The target is a RimK-like ATPgrasp N-terminal domain-containing protein from Candidatus Bathyarchaeota archaeon.

Target sequence: MNYKYAVCAQPLIGHIATYKAFFGKCDSNDEKVNEISKKVYETFKIPICKLHMQHVDGETYLCGLQHLTLEEISPSDISAISSHISAILGRGEFN

Starting nanobody, numbered sequentially: DVQLVESGGGLVQPGGSLRLSCAASESPIRLFPMAWYRQGPGEQRELVAVIYVLGSARYADSVKGRFTISRDNAKNMVYLLMSNLRPEDTAVYYCNRGPDGPWGQGTQVTVSS

Computed backbone of the complex, before any changes:
Amino acid sequence: MNYKYAVCAQPLIGHIATYKAFFGKCDSNDEKVNEISKKVYETFKIPICKLHMQHVDGETYLCGLQHLTLEEISPSDISAISSHISAILGRGEFN
Amino acid sequence: DVQLVESGGGLVQPGGSLRLSCAASESPIRLFPMAWYRQGPGEQRELVAVIYVLGSARYADSVKGRFTISRDNAKNMVYLLMSNLRPEDTAVYYCNRGPDGPWGQGTQVTVSS
């Protein structure tokens, strides 16, 4: 599913970005994005989701949290998920 | 599908206060940003305030310091406390659950002496 953020968070020109988050981590070098991702996981206990964030005036805000569909999960995402599950359960990796 | 019902509007004197409420039903709001918009006569709808998923809020410059947005996720409610109201705040106020949430029907606020 794709979000359109124009309705919710456009008081001014701002950037809205979407990140896949797994166990509180996004594929991003942005410290603010990863801090929010960690807080989402700690607060909501949702280990696999899509996060929509607005970047405005040097700040970053969580605008949305959405389930990932199977079609949105890439092979590299599956590897990351499998590695985390394997570490938790002590089982081998998935391919 | 979420349903949104705004209430709390009315006629108020300049300098007065009102608290608007947005009751959401059929779906929880806790994982969505919530916003108030307003539309004055002959004007386009404009963002007034937004409260993000994690509780931070932003305001239009015209209302900053006078309006406060808040949410109660347990009651599925959003509020807009409006203080020191001015005639230019006259508008229909709408609640919205973003990013692709529906609009409510709106509640009229009229600031006039």

All structures and outcomes here are computed predictions, with no experimental measurement behind them.

## Mutant 1

Q: The binder's P33, in CDR1, touches target C8 and C63, while G98 in CDR3 has no stable partner. What do P33→Y and G98→E do together?

A: Predicted affinity rises, and both substitutions are carried forward. The binder shifts, and its Y33 and L31 form backbone hydrogen bonds with target C63 and L65, respectively. These bonds may explain the gain. E98 makes no steady contact, but neither substitution can be credited alone.

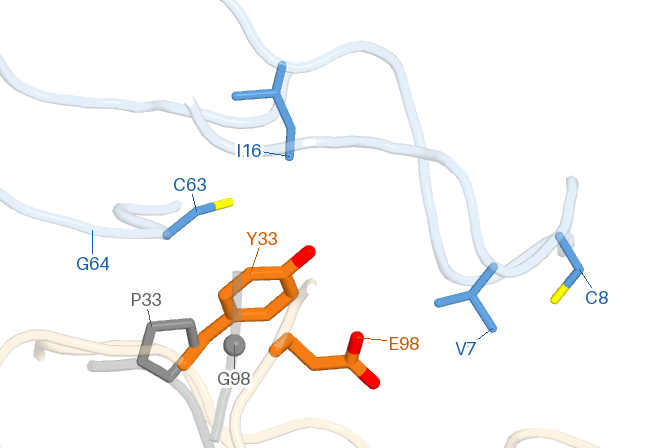
P33→Y and G98→E, with old side chains gray, new ones orange and target residues, including C8 and C63, blue. Each close-up shows one of several predicted models, with close polar atoms joined by dashes; the text follows the consensus of the predictions, so the two can differ.

## Mutant 2

Q: In CDR2, V53 rests against target F44, L62 and C63 and pairs its backbone with that of L62. How does V53→H fare?

A: Predicted affinity falls sharply. Histidine keeps those neighbors and adds target G64, but the binder moves and loses both CDR1 backbone bonds. A larger, polar ring probably fits this hydrophobic spot poorly.

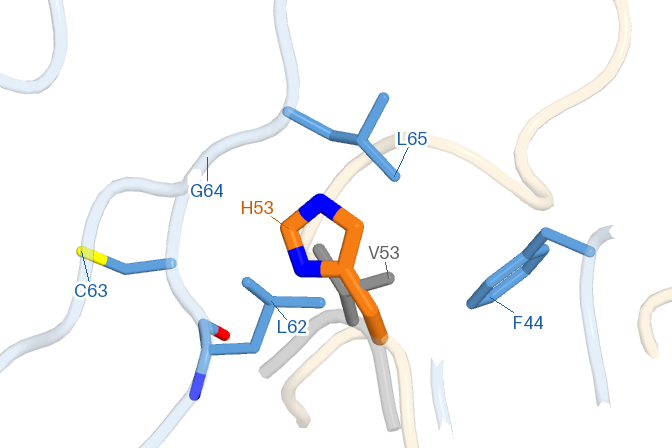
V53→H beside target F44, L62, C63 and G64.

## Mutant 3

Q: R58 in CDR2 contacts target L12, V56 and Y61, hydrogen-bonds to the backbone of P11 and L12, and forms a salt bridge with D57. What follows from R58→F?

A: It is expected to reduce affinity. Phenylalanine touches only target I13, and its inability to replace arginine's polar bonds likely contributes.

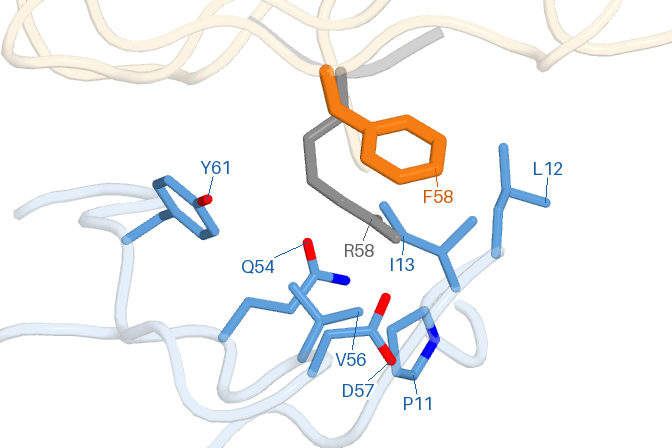
R58→F among target L12, I13, V56, D57 and Y61.

## Mutant 4

Q: Binder V53 lies against target F44, L62 and C63, and binder R58 reaches partners including D57 and Y61. What happens with V53→W and R58→W?

A: The pair is predicted to be highly damaging, and the binder cannot be placed reliably. Crowding by the large rings is plausible, though no dependable contacts show it.

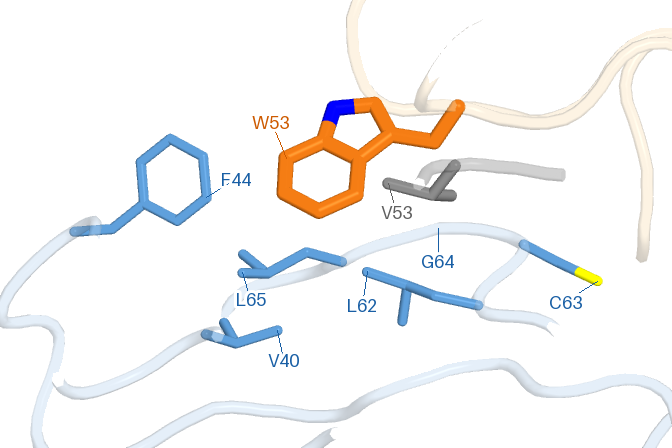
V53→W near target F44, L62 and C63.

## Mutant 5

Q: L54 in CDR2 touches K39 on a target helix and L62 on a target strand. What is the effect of L54→F?

A: It is predicted to improve binding and joins the best design so far. The ring keeps both partners and adds target V40, T43 and F44, although binder P99 leaves target K4. The broader side chain probably fills the space beside the helix more completely.

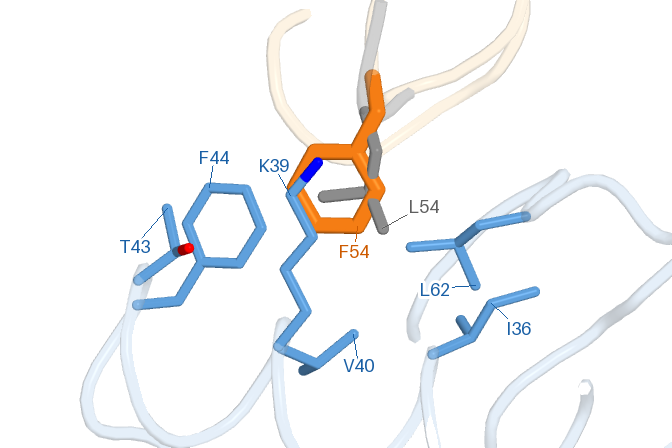
L54→F with target K39, V40, T43, F44 and L62.

## Mutant 6

Q: Binder V53 and F54 share target F44 and L62, with F54 also extending along the helix. How do V53→F and F54→M fare?

A: Predicted affinity falls steeply, and no trustworthy binding arrangement emerges. Extra bulk at 53, loss of the ring at 54, or both could be responsible.

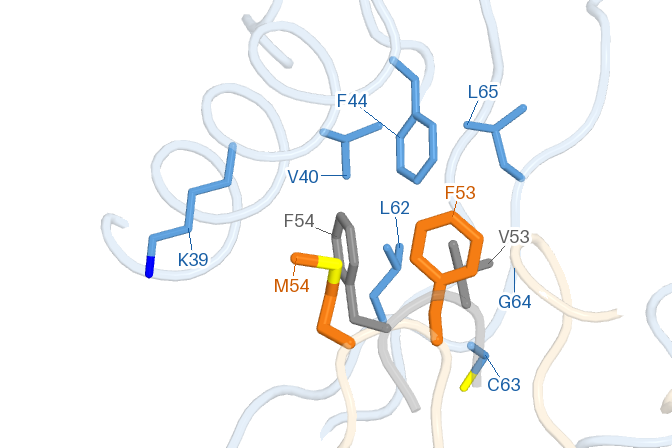
V53→F and F54→M near target K39, V40, F44 and L62.

## Mutant 7

Q: P99 in CDR3 has no lasting contact with the target. What does P99→L do?

A: It is expected to enhance affinity and is kept. Leucine meets target M1, and the binder resettles. Its framework residues Y37 and R45 replace L47 and R58 against target L12, while R58 hydrogen-bonds to target Q54. The new hydrophobic contact may help, as may freeing the loop from proline's constraint.

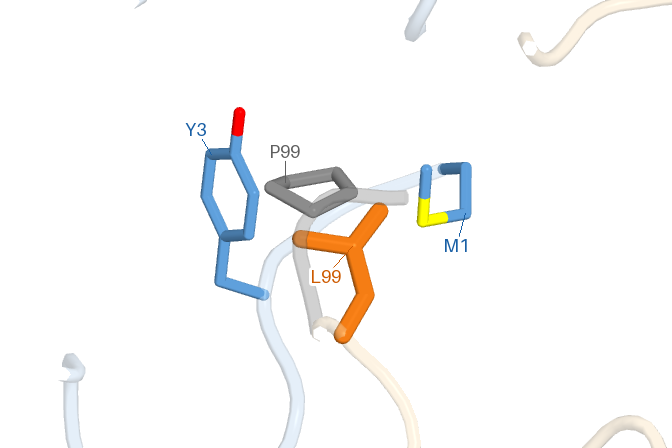
P99→L by target M1 and Y3, with the old binder laid onto the new pose.

## Mutant 8

Q: Binder R58 now bonds to target Q54 and lies along V56 and Y61, whereas D100 in CDR3 has no steady partner. What comes of R58→F with D100→Y?

A: They are predicted to impair binding severely. F58 reaches only target I13, and Y100 finds no stable contact. Losing arginine probably matters, as in mutant 3, but the tyrosine's share is unknown.

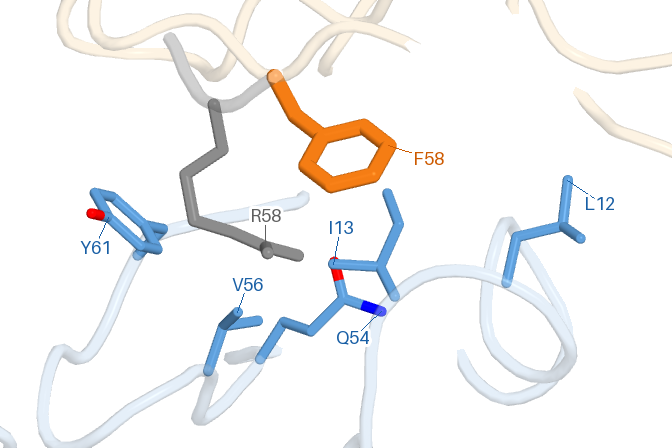
R58→F with target I13, Q54, V56 and Y61.

## Mutant 9

Q: L31 in CDR1 nestles against target F44 and L65 and makes a backbone hydrogen bond with L65. What results from L31→G?

A: Predicted affinity falls. The backbone bond survives, but leucine's packing disappears and the binder shifts. Its R30 now touches target F44, apparently without making up for the missing hydrophobic side chain.

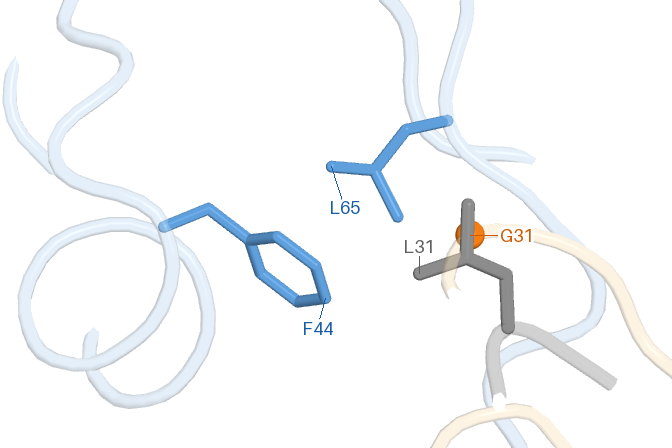
L31→G next to target F44 and L65.

## Mutant 10

Q: Binder R58 spans target Q54, V56 and Y61. How does R58→S compare?

A: It is expected to reduce affinity greatly. Serine holds no steady contact, and binder E98 also loses its hold on target P11 and L12. Although polar, serine seems too short to reach arginine's partners.

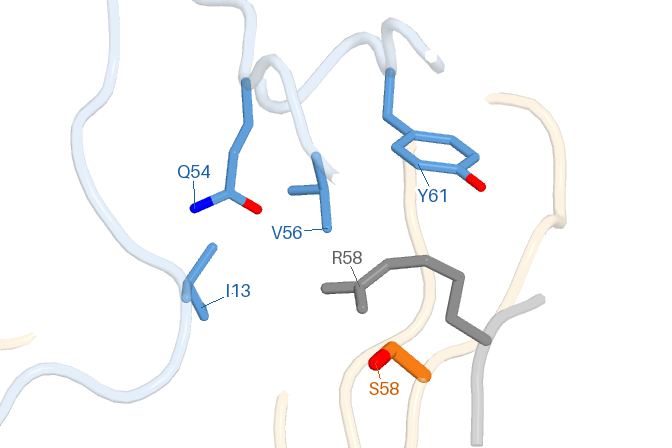
R58→S near target Q54, V56 and Y61.

## Mutant 11

Q: Y33 in CDR1 touches target I13 and C63 and bonds to the backbone of C63. What happens when Y33→F removes its hydroxyl?

A: The substitution is predicted to be damaging. The C63 interactions persist, but the I13 contact goes and the binder moves, breaking the bond between its R58 and target Q54. The hydroxyl may provide reach that steadies the binder's orientation.

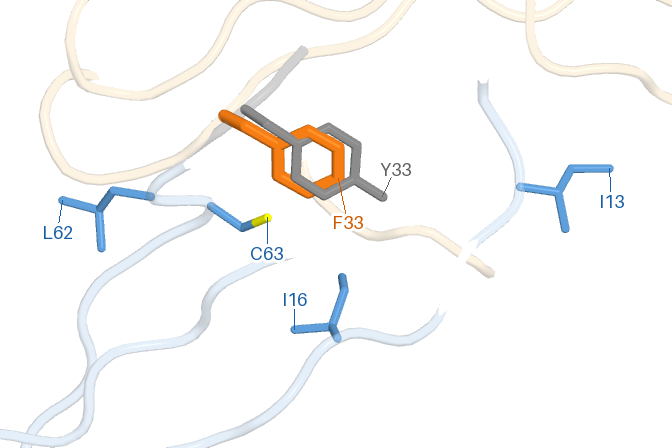
Y33→F beside target I13, I16 and C63.

## Mutant 12

Q: Binder V53 sits among target F44, L62 and C63. What does the similarly sized, polar replacement V53→N do?

A: Predicted affinity drops by a large margin. Asparagine keeps the L62 interactions and adds a hydrogen bond to the backbone of target G64, but gives up F44 and C63. The extra bond apparently cannot repay the lost nonpolar packing.

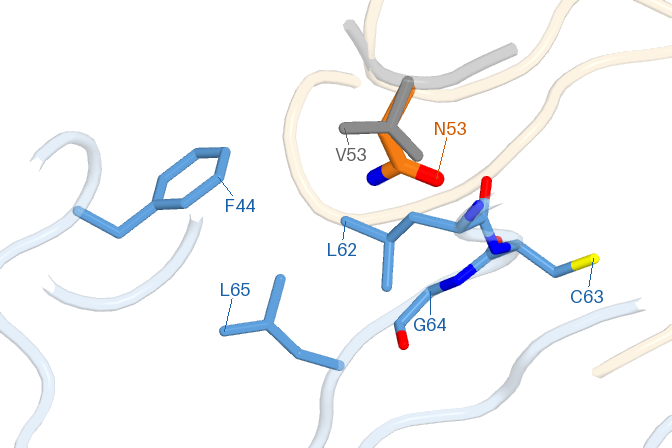
V53→N among target F44, L62, C63 and G64.

## Mutant 13

Q: Binder L31 leans on target F44 and L65. What is the effect of L31→F?

A: It is predicted to be tolerated, with about the same affinity, so leucine stays. Phenylalanine preserves the packing and backbone bond and adds target I46. Either hydrophobic side chain seems sufficient here.

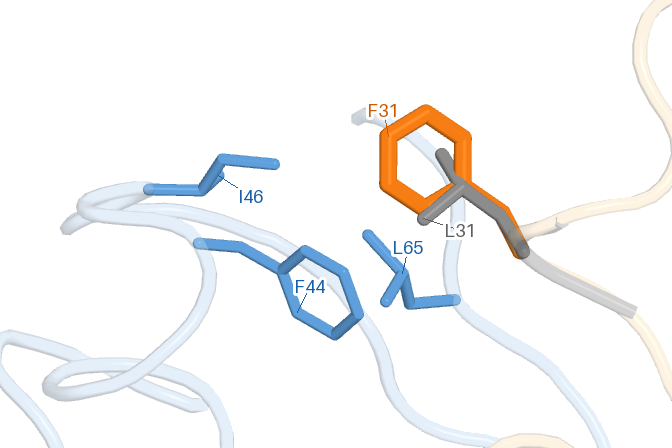
L31→F with target F44, I46 and L65.

## Mutant 14

Q: Binder R58 engages target Q54, V56 and Y61, and binder L99 touches target M1. How do R58→S and L99→F fare together?

A: They are expected to reduce affinity markedly. In a shifted pose, S58 only grazes target L12 and F99 has no stable partner. Serine alone is very costly in mutant 10, so this says little about phenylalanine at 99.

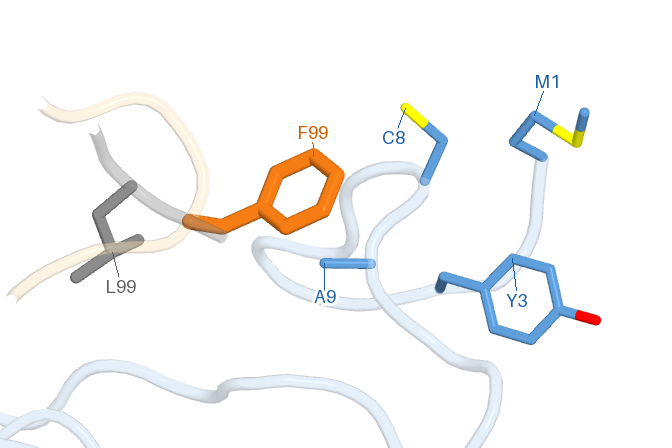
L99→F near target M1, Y3, C8 and A9.

## Mutant 15

Q: Binder Y33 contacts both I13 and C63 of the target. What follows from Y33→V?

A: It is predicted to impair binding. Like phenylalanine, valine retains the packing and backbone bond with C63 but misses I13, and binder R58 again loses its bond to target Q54. Tyrosine's full length appears to matter.

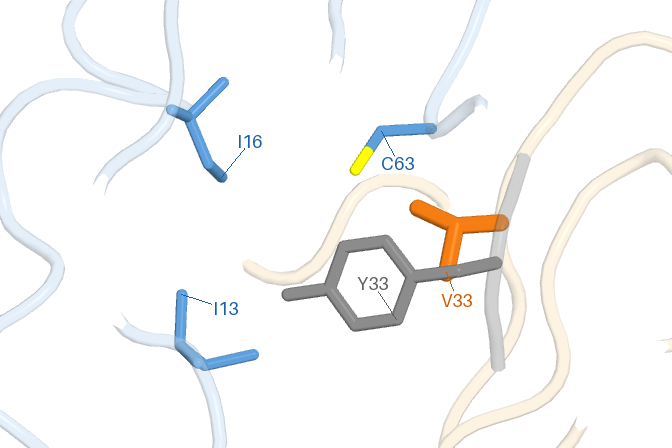
Y33→V by target I13, I16 and C63.

## Mutant 16

Q: G101 in CDR3 makes no consistent contact with the target. What does G101→R change?

A: Predicted affinity is essentially unchanged, and the best design so far keeps glycine. Arginine finds no steady partner either, suggesting that this position contributes little to the interface.

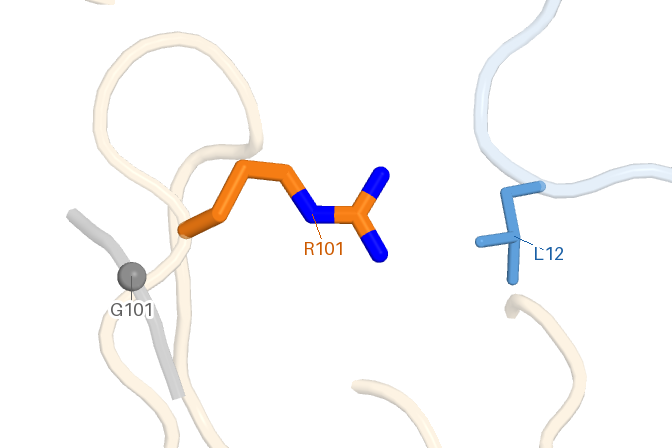
G101→R and target L12, with the old binder laid onto the new pose.

## Mutant 17

Q: F32 in CDR1 touches target M1. How does F32→W compare?

A: Predicted affinity holds about level, and the substitution is not adopted. Tryptophan exchanges M1 for target H52, G64 and Q66, perhaps an even trade despite the wider reach.

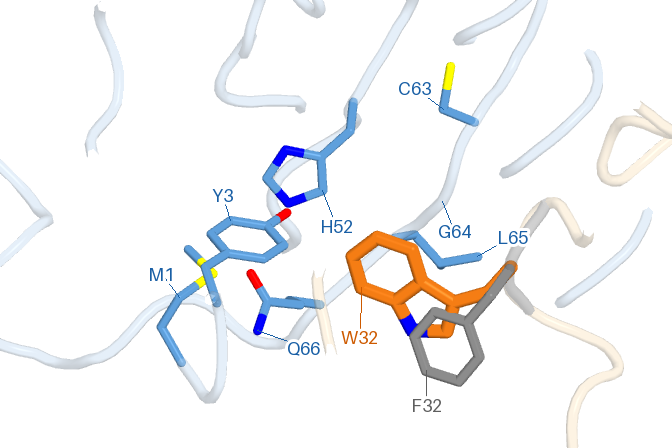
F32→W among target M1, H52, G64 and Q66.

## Mutant 18

Q: V50 in CDR2 lies against target I13. What happens with V50→H?

A: It is predicted to be strongly damaging. Histidine leaves I13 and merely brushes target Q54. The binder shifts, gaining a salt bridge from R58 to target D57, but its Y33, Y37 and R45 lose contacts with the target's L12–I13 loop. The polar ring probably disrupts hydrophobic packing there.

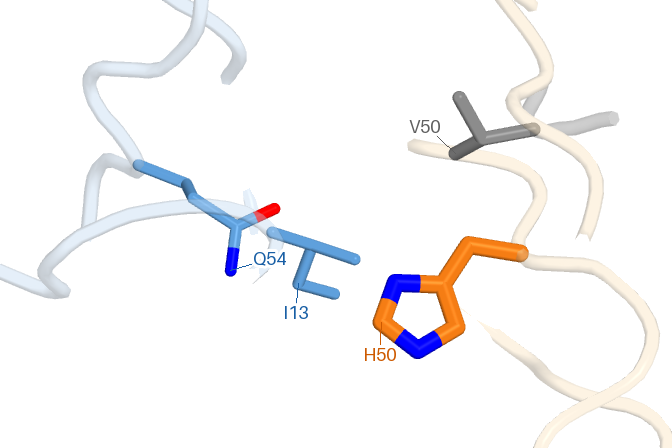
V50→H with target I13 and Q54.

## What the predictions favor

The overall best design is mutant 7, carrying P33→Y, L54→F, G98→E and P99→L. It is predicted to bind far better than the starting nanobody, through a confidently modelled interface.

Final sequence: DVQLVESGGGLVQPGGSLRLSCAASESPIRLFYMAWYRQGPGEQRELVAVIYVFGSARYADSVKGRFTISRDNAKNMVYLLMSNLRPEDTAVYYCNRELDGPWGQGTQVTVSS

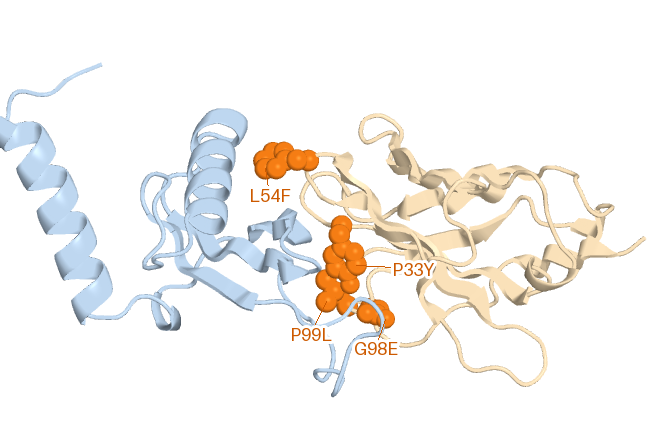
The final complex, with the target pale blue, the binder pale orange and side chains that differ from the start as orange spheres.

The predictions favor a binder whose backbone at 31, 33 and 53 hydrogen-bonds to target L65, C63 and L62, respectively, with hydrophobic side chains packed alongside. Around target F44, binder position 31 accepts leucine or phenylalanine, 53 does best with compact valine, and 54 prefers phenylalanine to leucine.

Against target I13, the favored binder residues are tyrosine at 33 and valine at 50. Binder E98 hydrogen-bonds to the backbone of that same target loop, framework residues cover target L12, and leucine at 99 reaches target M1. Binder position 58 favors arginine, which can lie along target V56 and Y61 while bonding to Q54.

The changes to avoid, on these predictions, are polar residues and probably bulky rings at 53, histidine at 50, glycine at 31, shorter side chains at 33, and loss of arginine at 58.